# Substitutions on a helical minibinder against shikimate kinase

The target is shikimate kinase from Nitratidesulfovibrio vulgaris, an enzyme of aromatic amino acid biosynthesis. The site poses a mixed chemical problem. Shallow greasy patches of alanine, methionine, valine and phenylalanine lie among several arginines, and a stretch of exposed backbone offers hydrogen bonds. A binder has to cover the greasy parts without stranding the polar ones.

Target sequence: MGSEVCRVFLIGGRASGKSTVGRALAARLGWDFADTDAMVTRRAGCDIATLVAERGWDAFRDMESDALRDAAARERVVVATGGGMVLRAENRALLREAGVTVFLSLPVEVVAARLARNPEHGQRPSLTGKAVADEVADVMRERAPLYAEAARHVVRGDAPVACIVEDITALLAFS

Starting binder, 63 residues: MTVEELIRKYLKDPNSPYFDLAIKMYSALIYREDPEKKLKEIEEYAKKYGLEEFFYKVLRIAQ

A model of the two together, with the target as the first chain:
């Protein structure tokens, strides 16, 4: 039996289900749940789009890094992170060092379909589904090395939530 | 072609069936803790998703 794991971080792109899986995993482990995007919006008093529009990306990324550091100081916590958490080297180092980081991976077409079903996106779709899927692929191509650098484990996110949680739990015992 | 070059090739192709396995293998290059346990995990993943041919190709190159 190895060292006991006391923090799990979930990373992955938009629509990967990090919060849904994270809440279920936390319940399964009897742990707390934290969502760094929710921490940022609570602290800013507005949503992330408004924060970025009024104060810029650097302000958001600073608050995002602060939220990660605060979550990483807790014990027995599952932390869902934003899709861009891995962009800063200091965040990747913390994700490697403070616990077990799991990348929730979805096929590009699954992500694109989930984004299209968003009521806001479904009511105002892009010109083509290919454009959405191409954008998803481009973002993932750029970020894949960063996700791979930060993640100790990769789990498929295109399964029922209970199955994903069992896969993660098995990996934690195996770690 | 090196193991790292092969892995990086598939990291650039999110539509590839080998993409997730490439991420797992790249992560293993970086963490380097408990390599036997990590390889077993990657092998089990490869078996689960029918990706054994790629996994064993990488191992053969690494020898």
């Amino acid at each position: 039996m190895g060292s006991e794991v006391c923090r799990v971080f979930l990373i992955g792109g938009r629509a990967s289900g990090k919060s849904t899986v994270g809440r279920a995993l936390a319940a399964r482990l009897g742990w707390d749940f934290a969502d760094t995007d929710a921490m940022v919006t609570r602290r800013a008093g507005c949503d992330i789009a408004t924060l970025v529009a009024e104060r810029g990306w650097d302000a958001f990324r600073d608050m995002e890094s602060d939220a990660l550091r605060d979550a990483a100081a807790r014990e027995r916590v599952v932390v869902a992170t934003g899709g861009g958490m891995v962009l800063r080297a200091e965040n990747r180092a913390l994700l490697r060092e403070a616990g077990v980081t799991v990348f929730l991976s979805l096929p590009v077409e699954v992500v694109a379909a989930r984004l299209a079903r968003n009521p806001e996106h479904g009511q105002r779709p892009s010109l083509t589904g290919k454009a959405v899927a191409d954008e998803v692929a481009d973002v993932m191509r750029e970020r894949a090395p960063l996700y791979a650098e930060a993640a100790r484990h990769v789990v498929r996110g295109d399964a029922p939530v209970a199955c994903i949680v069992e896969d993660i739990t098995a990996l934690l015992a195996f770690s | 072609m090196t193991v790292e070059e092969l892995i990086r090739k598939y990291l650039k192709d999110p539509n590839s069936p080998y993409f997730d396995l490439a991420i797992k293998m790249y992560s293993a290059l970086i963490y380097r803790e408990d390599p036997e346990k990590k390889l077993k995990e990657i092998e089990e993943y490869a078996k689960k998703y029918g990706l054994e041919e790629f996994f064993y190709k990488v191992l053969r190159i690494a020898q």

The structures and binding effects described here are plausible, but all of them are computed predictions, not measurements.

In the starting model, the binder's second helix does much of the work. Phe19 and Ile23 cover greasy target surface, Asp20 pairs with the target's Arg156, and Tyr26, Ser27 and Tyr31 line the stretch from Pro145 to Arg152. Pro14, in the loop before that helix, sits on Ala137, Met140 and Arg141. On the third helix, Lys48 forms a salt bridge with Asp167. Each candidate below is compared with the parent sequence, meaning the best design up to that point.

## F19Q

This substitution replaced Phe19, on the binder's second helix, with glutamine. The phenylalanine ring had rested against Met140 and Ala144 of the target.

There is reason to expect that F19Q makes binding to the target much weaker, so the parent sequence stayed as it was. The model gave no reliable placement for Gln19, and its new contacts cannot be read. A likely reason is polarity: glutamine is a poor replacement for an aromatic ring against a greasy methionine and alanine.

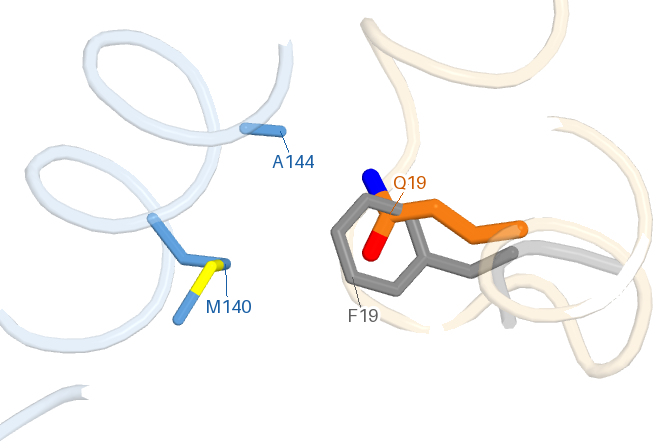
Close-up of F19Q laid onto the earlier design's pose, with the old side chain in gray, the new one in orange, and target residues Met140 and Ala144 in blue. Only one of the repeated predictions is pictured each time, with dashes for its possible hydrogen bonds; the discussion ignores those that don't recur across predictions.

## Y31K

Tyr31 sits toward the end of the second helix. Its ring touched the target's Arg96, Ala151 and Arg152, and its side chain hydrogen-bonded to the backbone of Ala150. Here it became lysine.

In this model, Y31K appears to leave the binder far better at binding the target, and Lys31 was carried forward into the parent sequence. The lysine side chain hydrogen-bonded to the backbone of Glu149 and Ala151 and lay against Glu149. Nearby, Leu11 and Ile23 of the binder gained contact with Ala144, while Ile23 and Lys24 gave up Val154 and Asp20 lost its hydrogen bond to Ser105. The likely gain is a positive charge placed beside the negative Glu149.

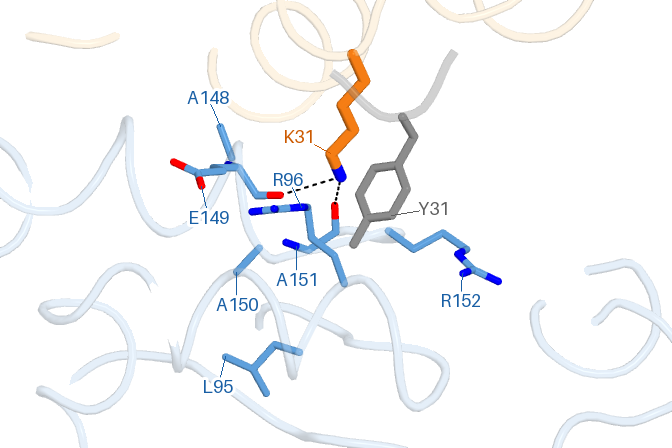
Close-up of Y31K with target residues Leu95, Arg96, Ala148, Glu149, Ala150, Ala151 and Arg152.

## D20E and I23L

Two substitutions on the second helix came together. Asp20 had a salt bridge with the target's Arg156, and Ile23 sat against Phe103, Ala144 and Ala148. They became glutamate and leucine.

For the binder carrying D20E and I23L, association with the target is predicted to be strongly disfavored relative to the parent sequence, which was kept. Glu20 hydrogen-bonded to Ser105 and still touched Arg156, but the salt bridge was gone. Leu23 kept Phe103 and Ala144 and exchanged Ala148 for Val154. The lost charge pairing may have contributed, though this candidate cannot divide the blame between the two changes.

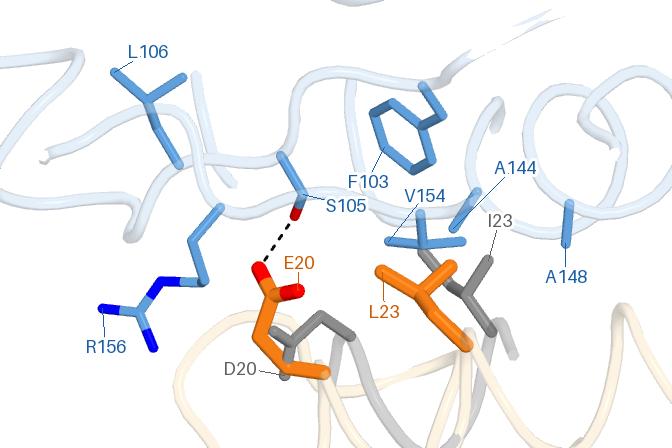
Close-up of D20E and I23L with target residues Phe103, Ser105, Leu106, Ala144, Ala148, Val154 and Arg156.

## P14I

Pro14 lies in the loop between the first two helices, where it touched the target's Ala137, Met140 and Arg141. The substitution put isoleucine there.

The short version for P14I: likely much worse binding, and the proline was retained. No dependable position emerged for Ile14. Both residues are greasy, so loss of greasiness is not an obvious explanation; the loss of proline's stiffness in a loop may matter more.

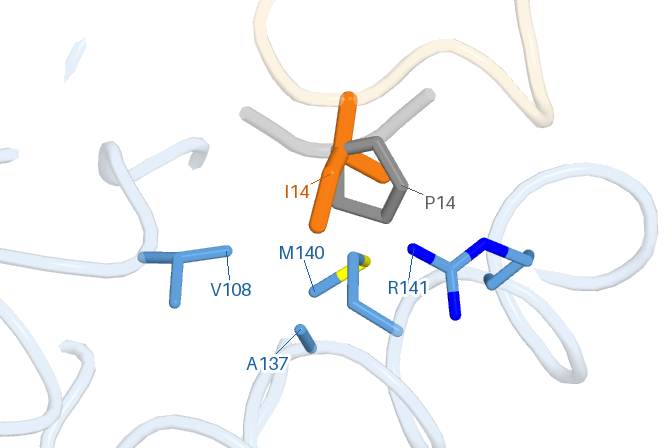
Close-up of P14I with target residues Val108, Ala137, Met140 and Arg141.

## K48Y

Lys48, on the third helix, made a salt bridge with the target's Asp167. This candidate carried tyrosine instead.

Here is the call for K48Y: predicted binding is sharply down, and the parent sequence kept Lys48. The modelled interface was too uncertain to assign contacts to Tyr48. The simplest inference is that tyrosine, being uncharged, cannot replace the lost pairing with Asp167.

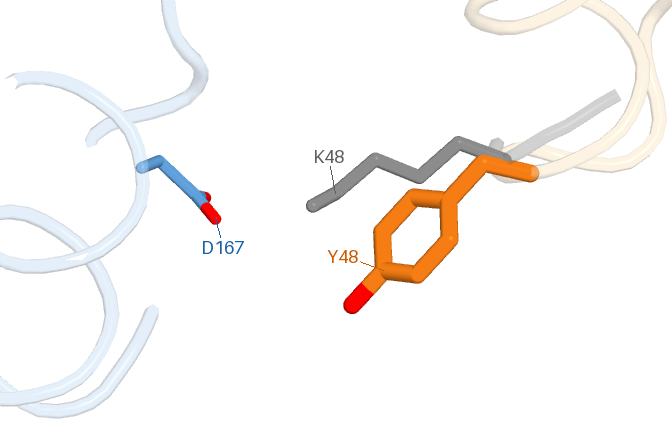
Close-up of K48Y laid onto the earlier design's pose, with target residue Asp167.

## K24S and Y26F

Two more second-helix positions changed together. Lys24 made only marginal contact with the target's Val154, whereas Tyr26 lay against Pro145 and Ala148. They became serine and phenylalanine.

There is reason to expect that K24S with Y26F makes binding to the target much weaker, and neither change was kept. Neither new side chain could be placed with confidence. Y26F removes only a hydroxyl group and K24S removes a long charged chain, but the pair does not show which loss mattered.

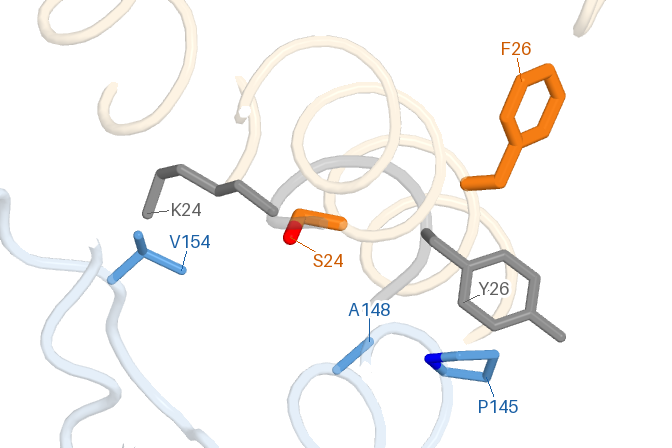
Close-up of K24S and Y26F laid onto the earlier design's pose, with target residues Pro145, Ala148 and Val154.

## K12L

Lys12, on the first helix, hydrogen-bonded through its own backbone to the target's Arg141 and also lay against that residue. Leucine took its place.

In this model, K12L appears to leave the binder far worse at binding the target, so Lys12 stayed. The backbone hydrogen bond survived, but Leu12 moved against Pro145 and the whole pose shifted. Leu11 and Ile23 lost Ala144 and Tyr26 lost Pro145, while Phe19 gained Phe103, Asp20 gained a hydrogen bond to Ser105, and Ile23 gained Val154. One possible reading is that a new greasy side chain at Pro145 disturbed the neighboring fit.

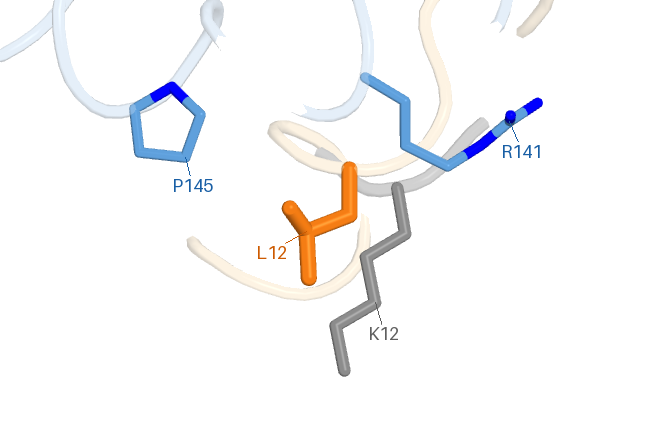
Close-up of K12L with target residues Arg141 and Pro145.

## S27L

Ser27, on the second helix, touched the target's Ala148 and used its side chain to hydrogen-bond to that residue's backbone. This candidate had leucine there.

For the binder carrying S27L, association with the target is predicted to be strongly disfavored relative to the parent sequence, which kept its serine. Leu27 had no trustworthy placement. Leucine is bulkier than serine and cannot form the side-chain hydrogen bond, and either difference could explain the drop.

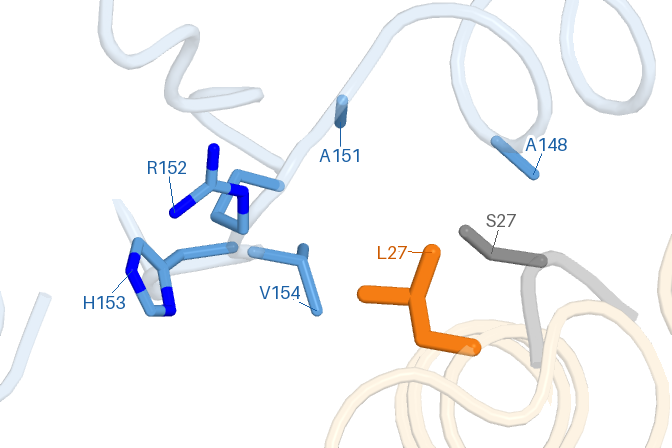
Close-up of S27L with target residues Ala148, Ala151, Arg152, His153 and Val154.

## K31E

This substitution returned to position 31, where the parent's lysine hydrogen-bonded to the backbone of Glu149 and Ala151 and lay against Glu149. It was replaced with glutamate.

The short version for K31E: likely much worse binding, with Lys31 left in place. The model did not settle on contacts for Glu31. A reasonable inference is that a negative side chain is unwelcome beside the target's own negative Glu149, even with Arg96 and Arg152 in the area.

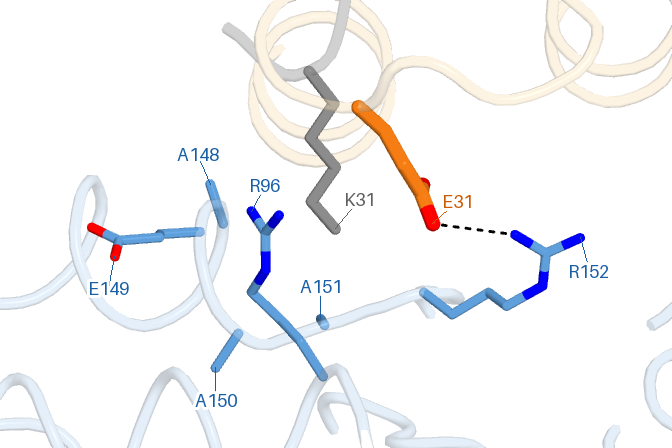
Close-up of K31E with target residues Arg96, Ala148, Glu149, Ala150, Ala151 and Arg152.

## N15K and Y49L

Asn15, in the loop before the second helix, only grazed the target's Val108 and Ala137. Tyr49, on the third helix, lay against Arg156. They became lysine and leucine.

Here is the call for N15K with Y49L: predicted binding is sharply down, and both original residues were retained. Yet Lys15 made fuller contact with Val108 and Ala137 and formed a salt bridge with Asp134. Leu49 still touched Arg156, and Asp20 gained a hydrogen bond to Ser105. The contacts do not account for the drop. Losing the aromatic ring beside Arg156 is one candidate cause, but the two changes were not separated.

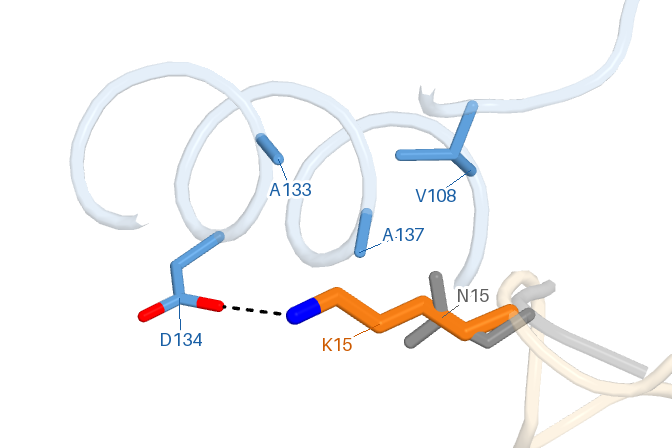
Close-up of N15K with target residues Val108, Ala133, Asp134 and Ala137.

## D20E

Here D20E was made on its own. In the parent sequence, Asp20 formed a salt bridge with the target's Arg156.

There is reason to expect that D20E alone makes binding to the target much weaker, and the aspartate was kept. Glu20 retained the salt bridge, hydrogen-bonded to Ser105, and touched Ser105 and Val154. On contacts alone this looks richer, so they do not explain the result. Glutamate has the same charge but a longer side chain, which may fit less well here.

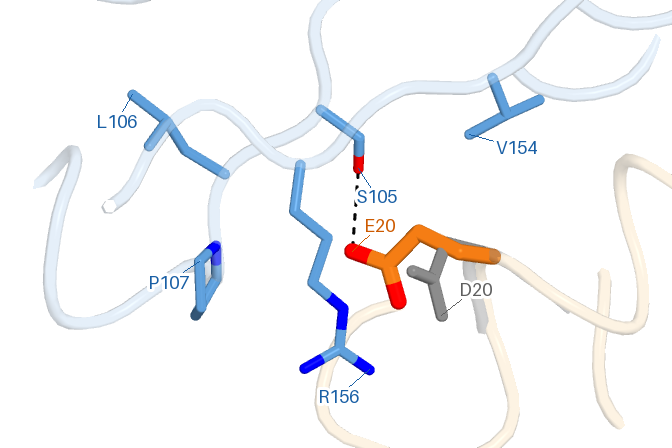
Close-up of D20E with target residues Ser105, Leu106, Pro107, Val154 and Arg156.

## S27A and L51Y

Ser27 contacted Ala148 and hydrogen-bonded to its backbone. Leu51, on the fourth helix, made only slight contact with the target's Arg156. This candidate paired alanine at 27 with tyrosine at 51.

In this model, S27A with L51Y appears to leave the binder far worse at binding the target, and neither substitution was carried forward. Ala27 still touched Ala148 but lost the hydrogen bond, although Lys31 gained one to the same backbone. Tyr51 hydrogen-bonded to Arg156, while Asp20's salt bridge with that arginine disappeared. The loss of that charge pairing is a plausible contributor, but the separate effects remain unknown.

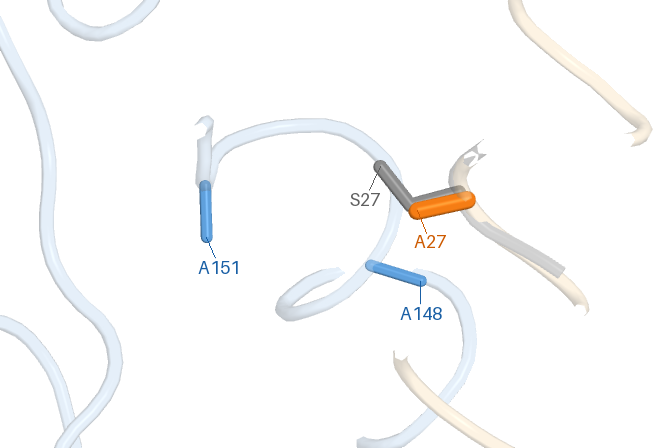
Close-up of S27A with target residues Ala148 and Ala151.

## L11T

Leu11, on the first helix, covered the target's Ala144 and Pro145. It was changed to threonine.

For the binder carrying L11T, association with the target is predicted to be strongly disfavored relative to the parent sequence, so Leu11 remained. Thr11 could not be placed reliably. Threonine is smaller and more polar, and probably covers this greasy patch less well.

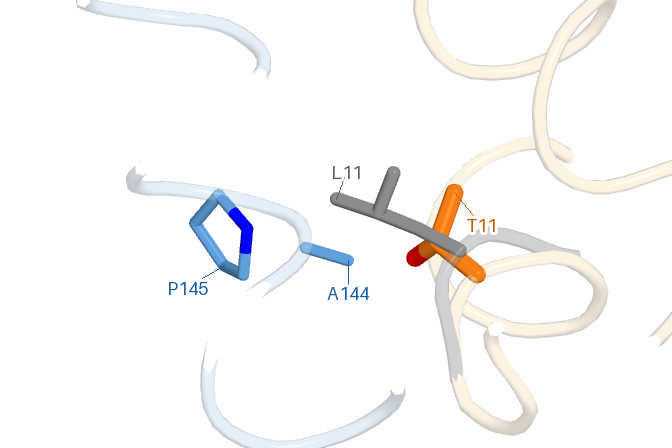
Close-up of L11T laid onto the earlier design's pose, with target residues Ala144 and Pro145.

## I23K

Ile23, near the middle of the second helix, sat against the target's Phe103, Ala144 and Ala148. The substitution introduced lysine.

The short version for I23K: likely much worse binding, and the isoleucine was retained. No new contacts could be assigned with confidence. The likely problem is a positive charge brought into greasy surroundings.

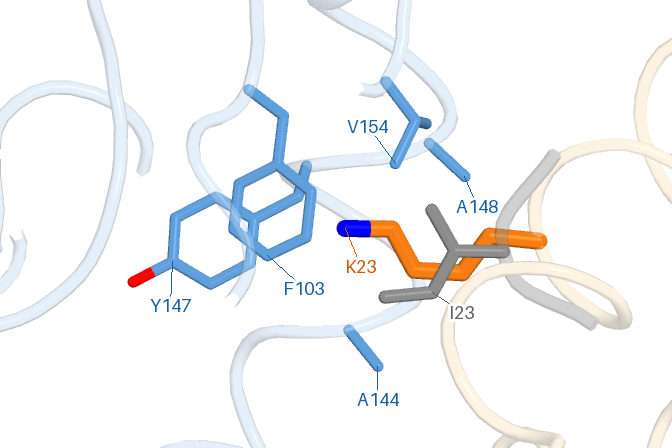
Close-up of I23K laid onto the earlier design's pose, with target residues Phe103, Ala144, Tyr147, Ala148 and Val154.

## I23Y

The same isoleucine, with the same three target contacts, was replaced by tyrosine in this candidate.

Here is the call for I23Y: predicted binding is sharply down, and Ile23 stayed in the parent sequence. The position of Tyr23 was unclear. Tyrosine is larger than isoleucine, and its bulk may not suit the space beside Phe103 and the two alanines.

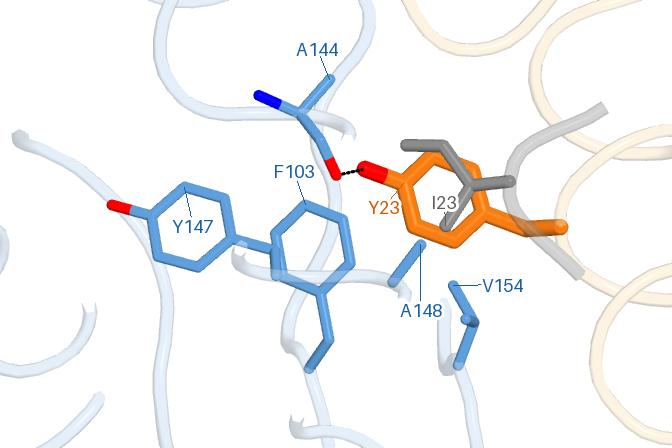
Close-up of I23Y with target residues Phe103, Ala144, Tyr147, Ala148 and Val154.

## K31F and F54L

Lys31 hydrogen-bonded to the backbone of Glu149 and Ala151 and lay against Glu149. Phe54, on the fourth helix, had no lasting contact with the target. They became phenylalanine and leucine.

There is reason to expect that K31F with F54L makes binding to the target stronger, by a plain margin, and both were carried forward. Phe31 lay across Arg96, Ala150, Ala151 and Arg152, while Leu54 still had no steady contact. Ile23 and Lys24 gained Val154 and Ile30 gained Ala148, whereas Ser27 lost its hydrogen bond to Ala148's backbone and Tyr45 lost Val154. Broader coverage by the aromatic ring is a plausible reason, although F54L might have helped in a way the contacts do not show.

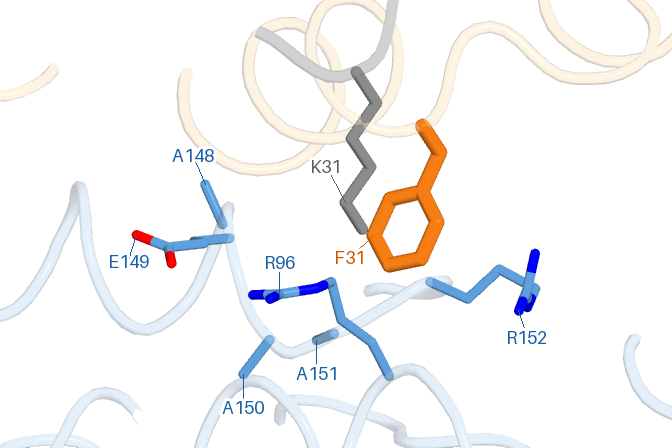
Close-up of K31F with target residues Arg96, Ala148, Glu149, Ala150, Ala151 and Arg152.

## Y26Q

Tyr26, on the second helix, rested against the target's Pro145 and Ala148. Glutamine replaced it.

In this model, Y26Q appears to leave the binder far worse at binding the target, and Tyr26 was kept. Gln26 had no well-defined placement. Glutamine lacks an aromatic ring to cover the proline and alanine, which probably costs contact.

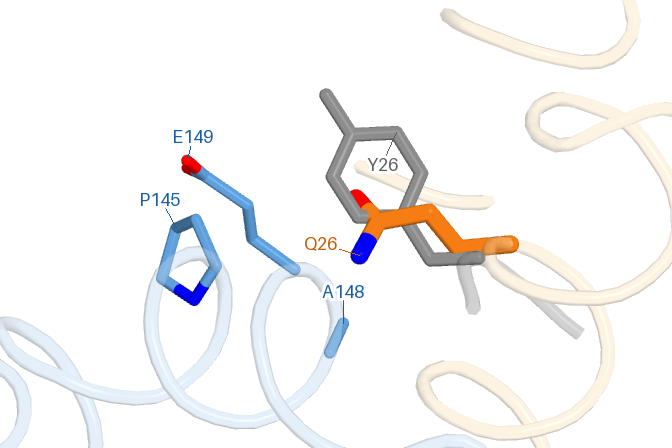
Close-up of Y26Q laid onto the earlier design's pose, with target residues Pro145, Ala148 and Glu149.

## The best design overall

The best design is the candidate that gained K31F and F54L. Relative to the starting binder, it carries Y31F and F54L, and its predicted binding is far better.

Final binder: MTVEELIRKYLKDPNSPYFDLAIKMYSALIFREDPEKKLKEIEEYAKKYGLEELFYKVLRIAQ

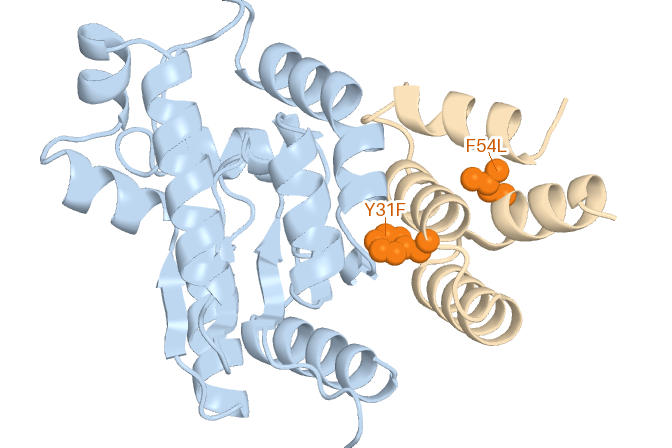
The whole final complex, with the target in pale blue, the binder in pale orange, and the side chains that differ from the start as orange spheres.

## What this target wants from a binder

The predictions favor a greasy core on the second helix. Phe19 faces Met140 and Ala144, where glutamine fared much worse. Ile23 sits among Phe103, Ala144, Ala148 and Val154; lysine and tyrosine each did badly there, and leucine was tried only alongside D20E. Tyr26 suits Pro145 and Ala148 better than glutamine does, while phenylalanine remains unresolved because it came with K24S. On the first helix, Leu11 is favored over threonine near Ala144.

Charge placement also appears to matter. Lys48 opposite Asp167 is preferred to tyrosine. At position 20, the predictions favor aspartate facing Arg156, and even glutamate was much worse. Lys12 is favored over leucine, and Pro14 over isoleucine in the loop.

Position 31 accepts more than one kind of chemistry. Lysine was predicted to be far better than tyrosine, glutamate much worse than lysine, and phenylalanine better still, though that last step included F54L. The contacts do not explain why phenylalanine should outdo the similar tyrosine.

At position 27, the predictions favor small, polar serine. Leucine failed alone, while alanine was tested only with L51Y. The designs to avoid, on this evidence, are those that put polar or charged groups into the greasy core, add bulk at Ile23 or Ser27, or break the pairings with Arg156 and Asp167. Extra contacts are not enough by themselves: D20E gained some and was still predicted to bind much less well.